The target is UPF0102 protein SAMN06296020_103104 from Clostridiaceae, or possibly one domain of it.

Target sequence: MNQVTGKAGEQAALKHLIENGYQLVHRNYRCRLGEVDLIMRREKMLIFVEVKTRKSTQYGLPRESVTYAKQKKIYQIAQQYIQRYRINHLLFRFDVIEILCKNGEEQINHIENAFFFNG

Starting minibinder sequence: MSELERQYFATLRLIPKVTIKINKATDELMKAKDGGKKRYYKRRIDRLLDIFQKYMDEAERLEKLIKAQ

This is the structural model for those sequences.
């Protein structure tokens, strides 16, 4: 992911989520296990968000999915986060937000429940 | 603690404060029934997100300088 477009994409994703009523919990959460782009909350749901930014596509095909290795890592980070901050009684969910940057325009595709992991 | 480290932690302490303001403004936007109030809170959220981004960028900058020591 391009470092410049990645940061801009994360900001766009955050704005999208906020404008749709999500509460910000953490941005760029880092721990020994890795990083998660955004942690959001909506009611009693904790949402771990991976943001993917693309500049353009000429193919019309689905964009790359989050790999199994990345899914496992995000799940492990989620477990660590929940235990560290003693978050009982919250459900949790994994979302992907795709940002397609085309000619200076951003198109946001918010994929709720993008993956499940039952370790 | 070095001066860079003091600046870094001072910046880190600002991030939760602006996050609280963002989340309050989000709640107000969702409650707003009037278009004028909706526009007001959307503009407030935009300003707060700009401030949040500036703090995040500054924290990143300071972190890099500390690591370069």

Every structure and binding effect described here is an estimate from computational prediction, and none has been measured.

## Step 1: Ile22Phe/Asp50Ala/Glu60Arg/Glu63Phe

In the starting design, the first incumbent, Ile22 on binder helix 1 rests against target Ile18. On helix 2, Asp50 grazes target Gln11, while Glu60 and Glu63 form salt bridges with target Lys7 and Arg30. Substituting all four is predicted to weaken binding greatly, and no reliable complex emerges. Removing acids and placing an arginine opposite a lysine may spoil the charge match, although the individual effects cannot be separated.

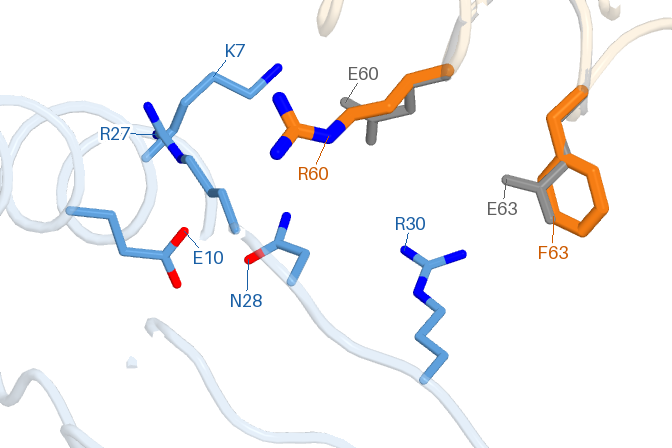
Glu60Arg/Glu63Phe laid onto the incumbent's pose near target Lys7, Arg27 and Arg30, with old side chains gray, new ones orange and target residues blue. The close-ups each come from a single predicted structure, whose polar contacts are dashed; a bond that most other predictions lack is treated as absent in the text.

## Step 2: Ile45Met/Phe52Tyr

Both positions lie on binder helix 2, where Ile45 contacts target Ile18 and Phe52 lies against target Leu14, Leu24 and Arg27. The variant ranks far worse, with an uncertain binding mode. Tyrosine's hydroxyl may fit poorly beside the leucines, or flexible methionine may pack less well than branched isoleucine.

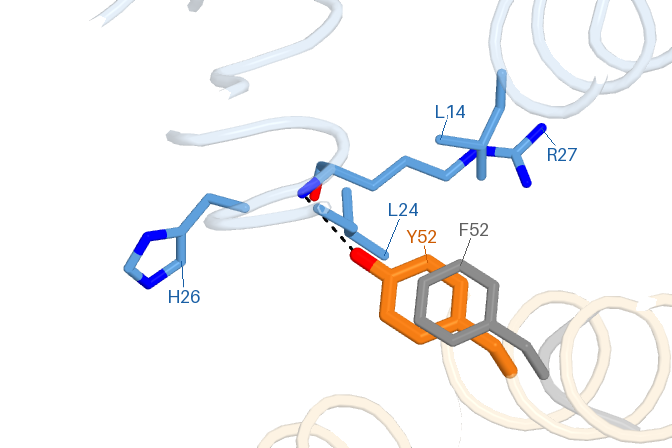
Phe52Tyr with target Leu14, Leu24, His26 and Arg27.

## Step 3: Leu29Glu/Leu49Met/Asp50Arg/Glu63Ser

Binder Leu49 sits against Leu14 and Lys15 of the target helix and makes a backbone hydrogen bond to target Gln11. Leu29 and Asp50 only brush target Glu19 and Gln11, respectively, and Glu63 pairs with target Arg30. Computed binding goes down sharply, leaving no dependable pose. Possible causes include repulsion between the new Glu29 and target Glu19, altered packing at 49 and less negative charge on helix 2.

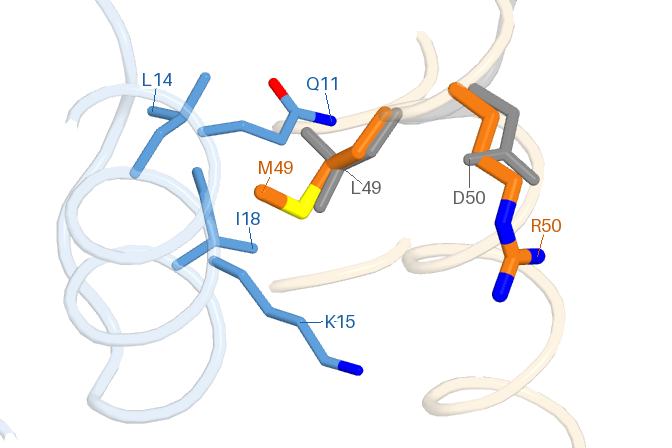
Leu49Met/Asp50Arg laid onto the incumbent's pose beside target Gln11, Leu14, Lys15 and Ile18.

## Step 4: Asp46Leu

Asp46, on binder helix 2, forms a salt bridge with target Lys15 but also lies near the like-charged target Glu19. Leucine here is expected to hurt considerably, and the binder cannot be placed with confidence. The attraction to the lysine probably outweighs the repulsion, and a nonpolar side chain suits neither charged neighbor.

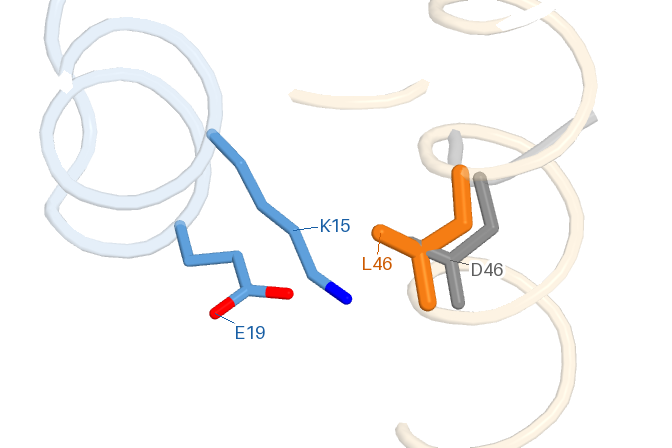
Asp46Leu laid onto the incumbent's pose next to target Lys15 and Glu19.

## Step 5: Gln53Gly

Gln53, on binder helix 2, touches target Gln11 and hydrogen bonds to target Arg27. With glycine, predicted binding is greatly reduced and the pose becomes unreliable. Glycine has no side chain to engage either residue, and its flexibility may also destabilize the helix.

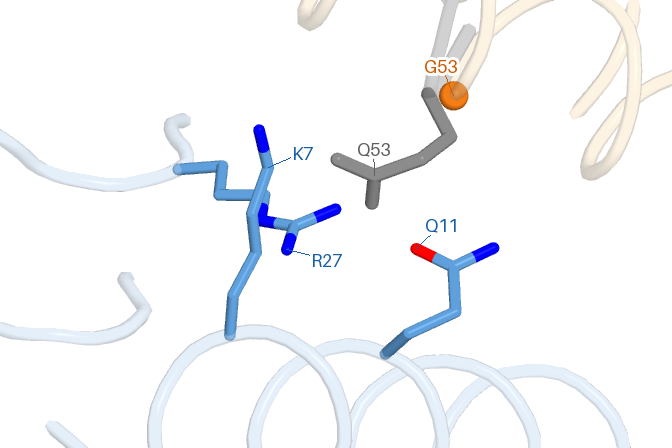
Gln53Gly with target Lys7, Gln11 and Arg27.

## Step 6: Leu49Lys

This substitution changes only the binder leucine that lies against target Leu14 and Lys15. It ranks far worse and yields no trustworthy arrangement of the two chains. The likely cost is a positive charge placed against a hydrophobic surface and beside another lysine.

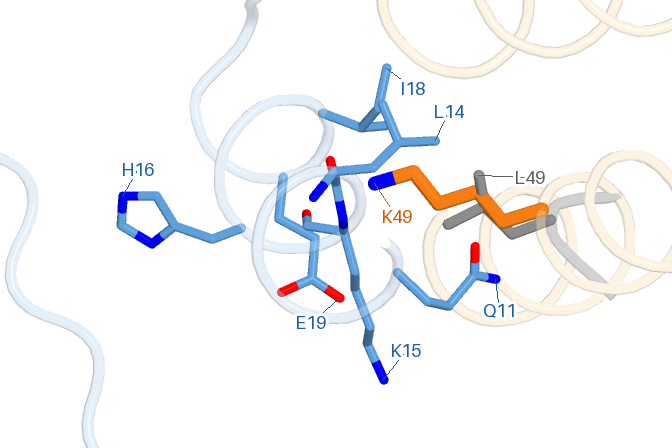
Leu49Lys laid onto the incumbent's pose among target Gln11, Leu14, Lys15 and Ile18.

## Step 7: Thr26Lys

Thr26, on binder helix 1, fits against target Ile18 and the loop residue Gly21. Lysine is predicted to weaken binding severely, and the complex is poorly defined. The helix presumably approaches the target too closely here to accommodate a long, charged side chain.

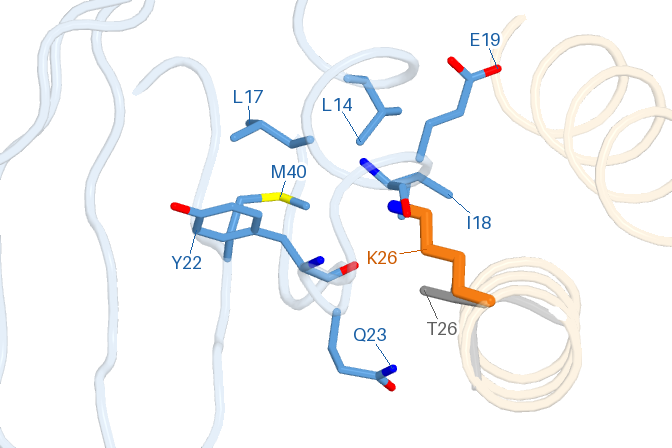
Thr26Lys laid onto the incumbent's pose near target Leu17, Ile18, Tyr22 and Gln23.

## Step 8: Thr26Leu/Gln53His

These substitutions replace the binder threonine facing target Ile18 and Gly21 and the glutamine bonded to target Arg27. Computed binding again goes down steeply, without a credible pose. Leucine, like lysine, may be too large for position 26, but histidine could also disrupt the link to the arginine.

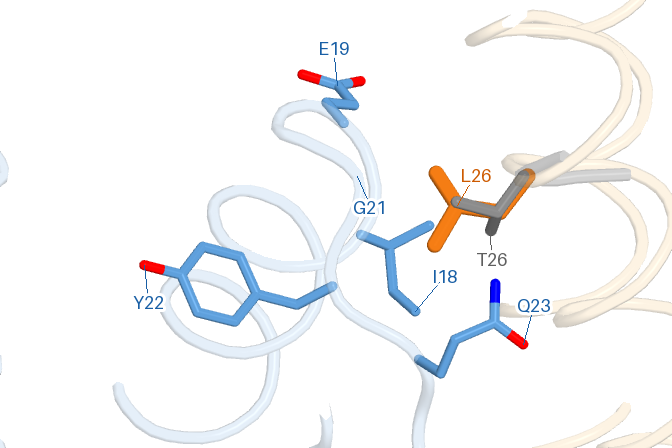
Thr26Leu laid onto the incumbent's pose near target Ile18, Gly21 and Gln23.

## Step 9: Phe52His/Met56Gln

On binder helix 2, Phe52 contacts target Leu14, Leu24 and Arg27, and Met56 lies along the same arginine. Predicted binding is improved, and this variant becomes the incumbent.

His52 gives up target Leu14 but keeps Leu24 and Arg27, while Gln56 retains the packing and adds a hydrogen bond to the Arg27 backbone. Elsewhere, binder Leu29 and Met30 settle against target Glu19 and Leu49 reaches target Ile18, while the contacts of Ile22 with target Ile18 and Met30 with target Asn20 fade. Polar side chains may better suit this part of the target strand, though neither substitution is tested alone.

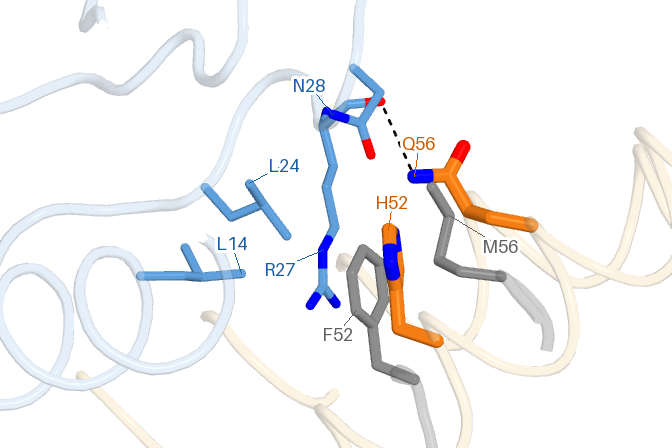
Phe52His/Met56Gln with target Leu14, Leu24, Arg27 and Asn28.

## Step 10: Ile45Val

Binder Ile45 contacts target Ile18, and valine is one carbon smaller. The substitution is expected to hurt, so the incumbent stands. Val45 still reaches Ile18, but binder Leu49 no longer does, Leu29 leaves target Glu19, and Glu63 loses its salt bridge to target Arg30. The smaller side chain may let the binder shift on the target.

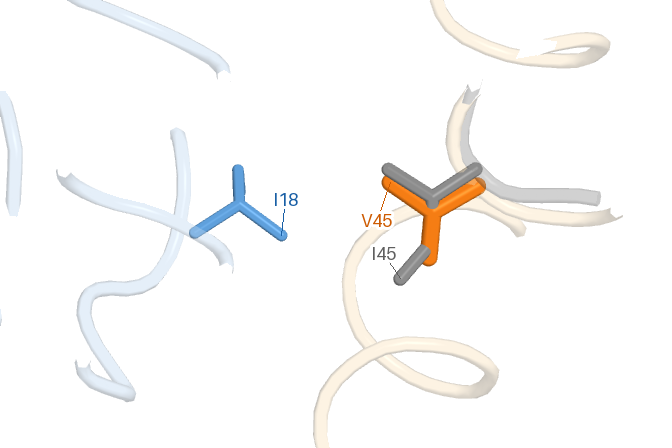
Ile45Val against target Ile18.

## Step 11: Pro16Met/Thr19Ile/His52Phe/Gln56Met

On binder helix 1, Pro16 has no lasting target contact and Thr19 touches target Leu24. The other two substitutions restore the starting residues in place of His52 and Gln56, both of which engage target Arg27. The combination ranks far worse.

Met16 stays off the interface, Ile19 keeps the Leu24 contact, and Phe52 regains target Leu14. However, hydrogen bonds from binder positions 49 and 56 to target Arg27 disappear, as does one from Asp50 to target Gln11. Added nonpolar contact apparently does not compensate, although the helix 1 substitutions may share the blame.

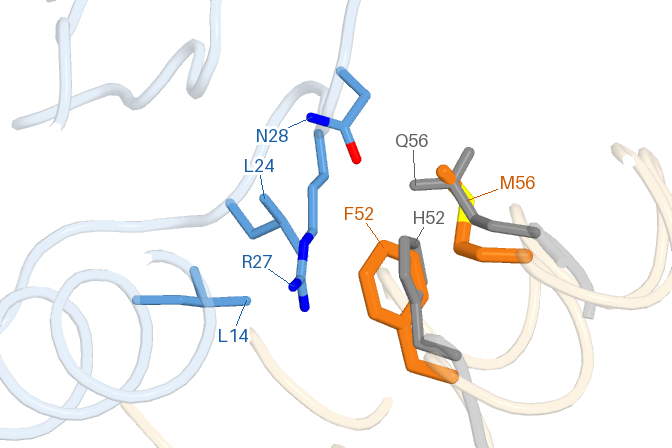
His52Phe/Gln56Met with target Leu14, Leu24, Arg27 and Asn28.

## Step 12: Asp27Leu/Lys42Glu/Ile45Met/His52Phe

Binder Asp27 and Lys42 make only marginal contact with target Gln23 and Glu19, respectively. Ile45 rests on target Ile18, and His52 on target Leu24 and Arg27. Predicted binding is sharply reduced, and no clear pose is found. Glu42 may repel target Glu19, and both Ile45Met and His52Phe have appeared in other poorly ranked combinations, so the cause is ambiguous.

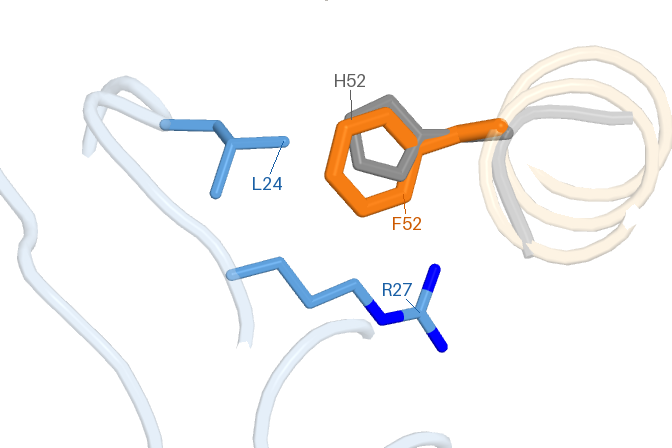
His52Phe laid onto the incumbent's pose beside target Leu24 and Arg27.

## Step 13: Asp27Asn/Gln53Ala

In the incumbent, Asp27 just reaches target Gln23, while Gln53 lies against target Arg27 and hydrogen bonds to it. Changing both is expected to hurt substantially. Asn27 gains a hydrogen bond to target Gln23, but Ala53 hardly reaches target Gln11 or Arg27. Together with the glycine result, this suggests that position 53 needs a longer, polar side chain.

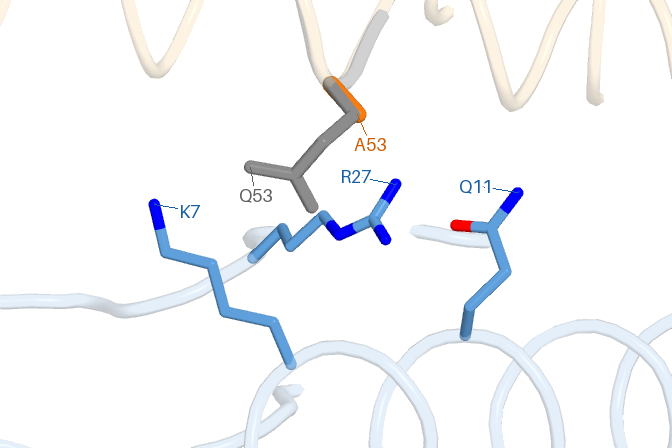
Gln53Ala with target Lys7, Gln11 and Arg27.

## Step 14: Ile22Met

Binder Ile22 now only skims target Ile18 and Leu24. With methionine, computed binding goes down, and the incumbent is kept. Met22 does contact both residues, but binder Leu49 loses target Ile18 and its backbone hydrogen bond moves from target Arg27 to Gln11. Binder Met30 also moves from target Glu19 to Asn20. Filling this space may displace neighboring contacts at a net cost.

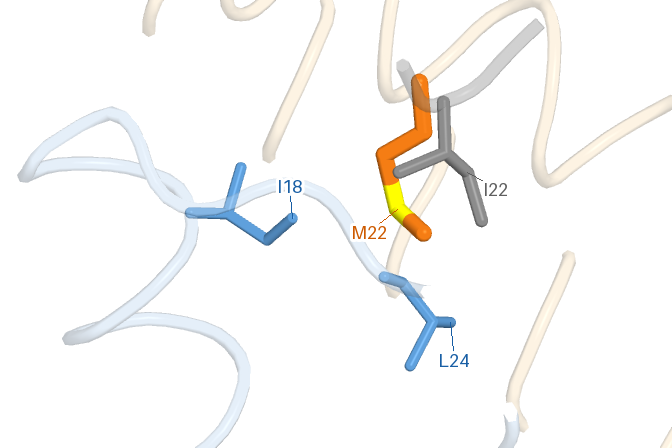
Ile22Met with target Ile18 and Leu24.

## Step 15: Pro16Glu

Pro16 lies within binder helix 1 and makes no persistent contact with the target. Glutamate is predicted to strengthen binding, and the substitution is carried forward. Glu16 also stays clear of the target, so contacts do not explain the gain. Proline interrupts helical backbone hydrogen bonding, and replacing it may steady the helix.

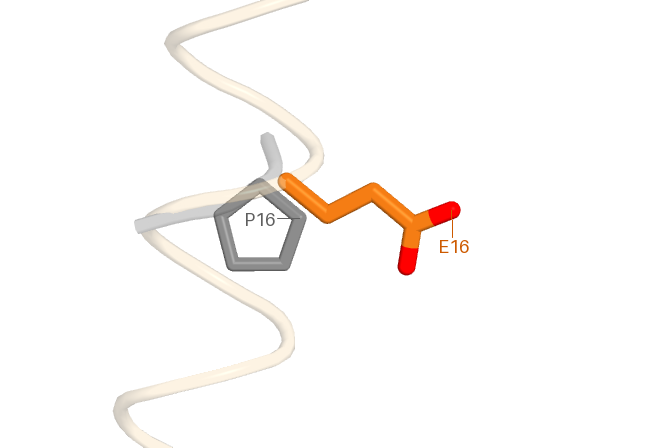
Pro16Glu, with no target residue close enough to be drawn.

## Step 16: Phe9Ala/Tyr41Trp/Gln53Glu/Ala59Lys

Of these binder residues, only Gln53 steadily touches the target, through packing and a hydrogen bond with Arg27. Phe9 is on helix 1, and Tyr41 and Ala59 are on helix 2. The variant ranks better and replaces the incumbent.

Glu53 forms a salt bridge with target Arg27 and also contacts target Gln11, while the other new residues remain off the interface. Binder Glu60 gains a salt bridge to target Lys7, and the Leu49 backbone bond switches from target Arg27 to Gln11. Binder His52 and Gln56 lose their hydrogen bonds to Arg27. The new charge pairing is a plausible source of the gain, but Gln53Glu is not tested alone.

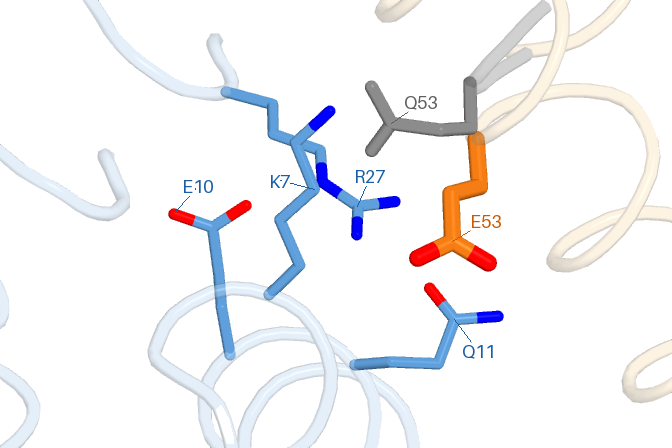
Gln53Glu with target Lys7, Glu10, Gln11 and Arg27.

## Step 17: Leu29Val/Glu63Lys

Binder Leu29 rests against target Glu19, and Glu63 forms a salt bridge with target Arg30. Predicted binding is greatly reduced by this pair. Val29 scarcely reaches Glu19, and Lys63 has no steady target contact. Binder Glu53 also leaves target Gln11 and Arg27 for Lys7, breaking its salt bridge. Repulsion between Lys63 and target Arg30 may shift helix 2, although the shorter residue at 29 could contribute.

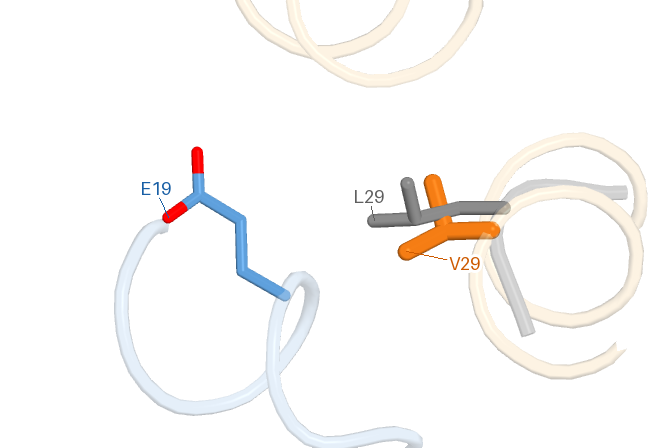
Leu29Val beside target Glu19.

## Step 18: Glu63Asp

This substitution shortens the binder's acidic partner for target Arg30 while keeping its charge. Predicted binding is essentially unchanged, and the incumbent retains Glu63. Asp63 makes only slight contact with Arg30, which suggests that a close salt bridge is dispensable here, at least while the residue remains acidic.

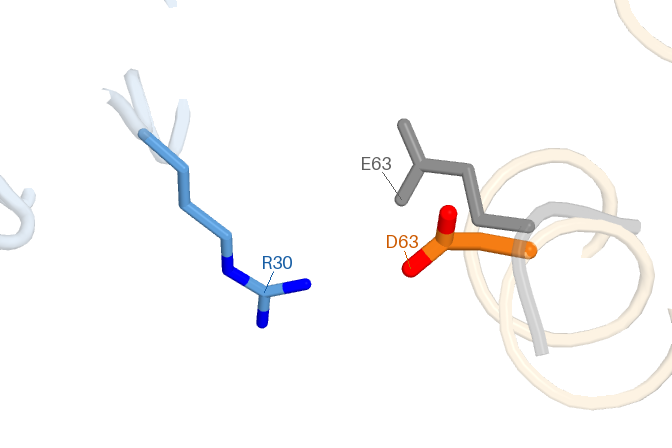
Glu63Asp beside target Arg30.

## Overall best design

The best design is the incumbent from step 16, which carries Phe9Ala/Pro16Glu/Tyr41Trp/Phe52His/Gln53Glu/Met56Gln/Ala59Lys. It ranks far better than the starting design, and its interface is predicted with confidence.

Final sequence: MSELERQYAATLRLIEKVTIKINKATDELMKAKDGGKKRYWKRRIDRLLDIHEKYQDEKERLEKLIKAQ

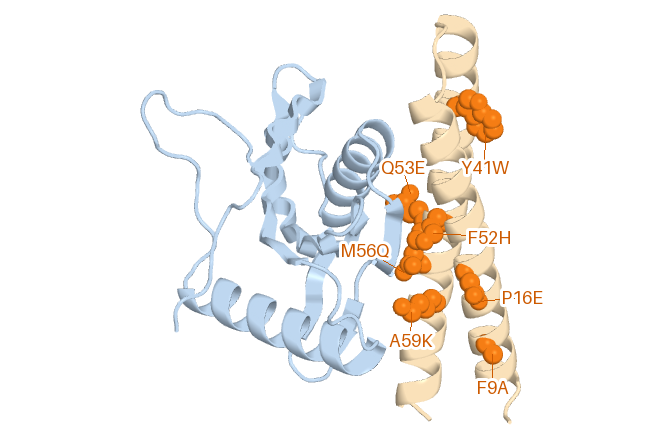
The whole final complex, with the target pale blue, the binder pale orange and the side chains that differ from the start as orange spheres.

## What the predictions favor

The predictions favor closely fitted packing around target Leu14, Ile18 and Leu24. Binder Ile22, Ile45 and Leu49 supply nonpolar side chains, Thr19 covers target Leu24, and compact Thr26 fits beside target Gly21. Lysine at 26 or 49, methionine at 22 and valine at 45 each lower predicted binding on their own. Along helix 1, binder Asn23 bonds to the backbone of target Leu24, and Leu29 and Met30 cover target Glu19 to Gly21. Glutamate is preferred to proline at binder position 16, away from the interface.

Binder helix 2 meets the target's basic residues with acids: Asp46 for Lys15, Glu53 for Arg27, Asp57 and Glu60 for Lys7, and Glu60 and Glu63 for Arg30. Asp46 has the most direct support, while position 63 accepts either acid. Around target Arg27, the polar pair His52 and Gln56 is favored over phenylalanine and methionine. The predictions argue against glycine or alanine at 53, larger residues at 26, and nonpolar or positive replacements for the helix 2 acids, although several of these are seen only in combined substitutions.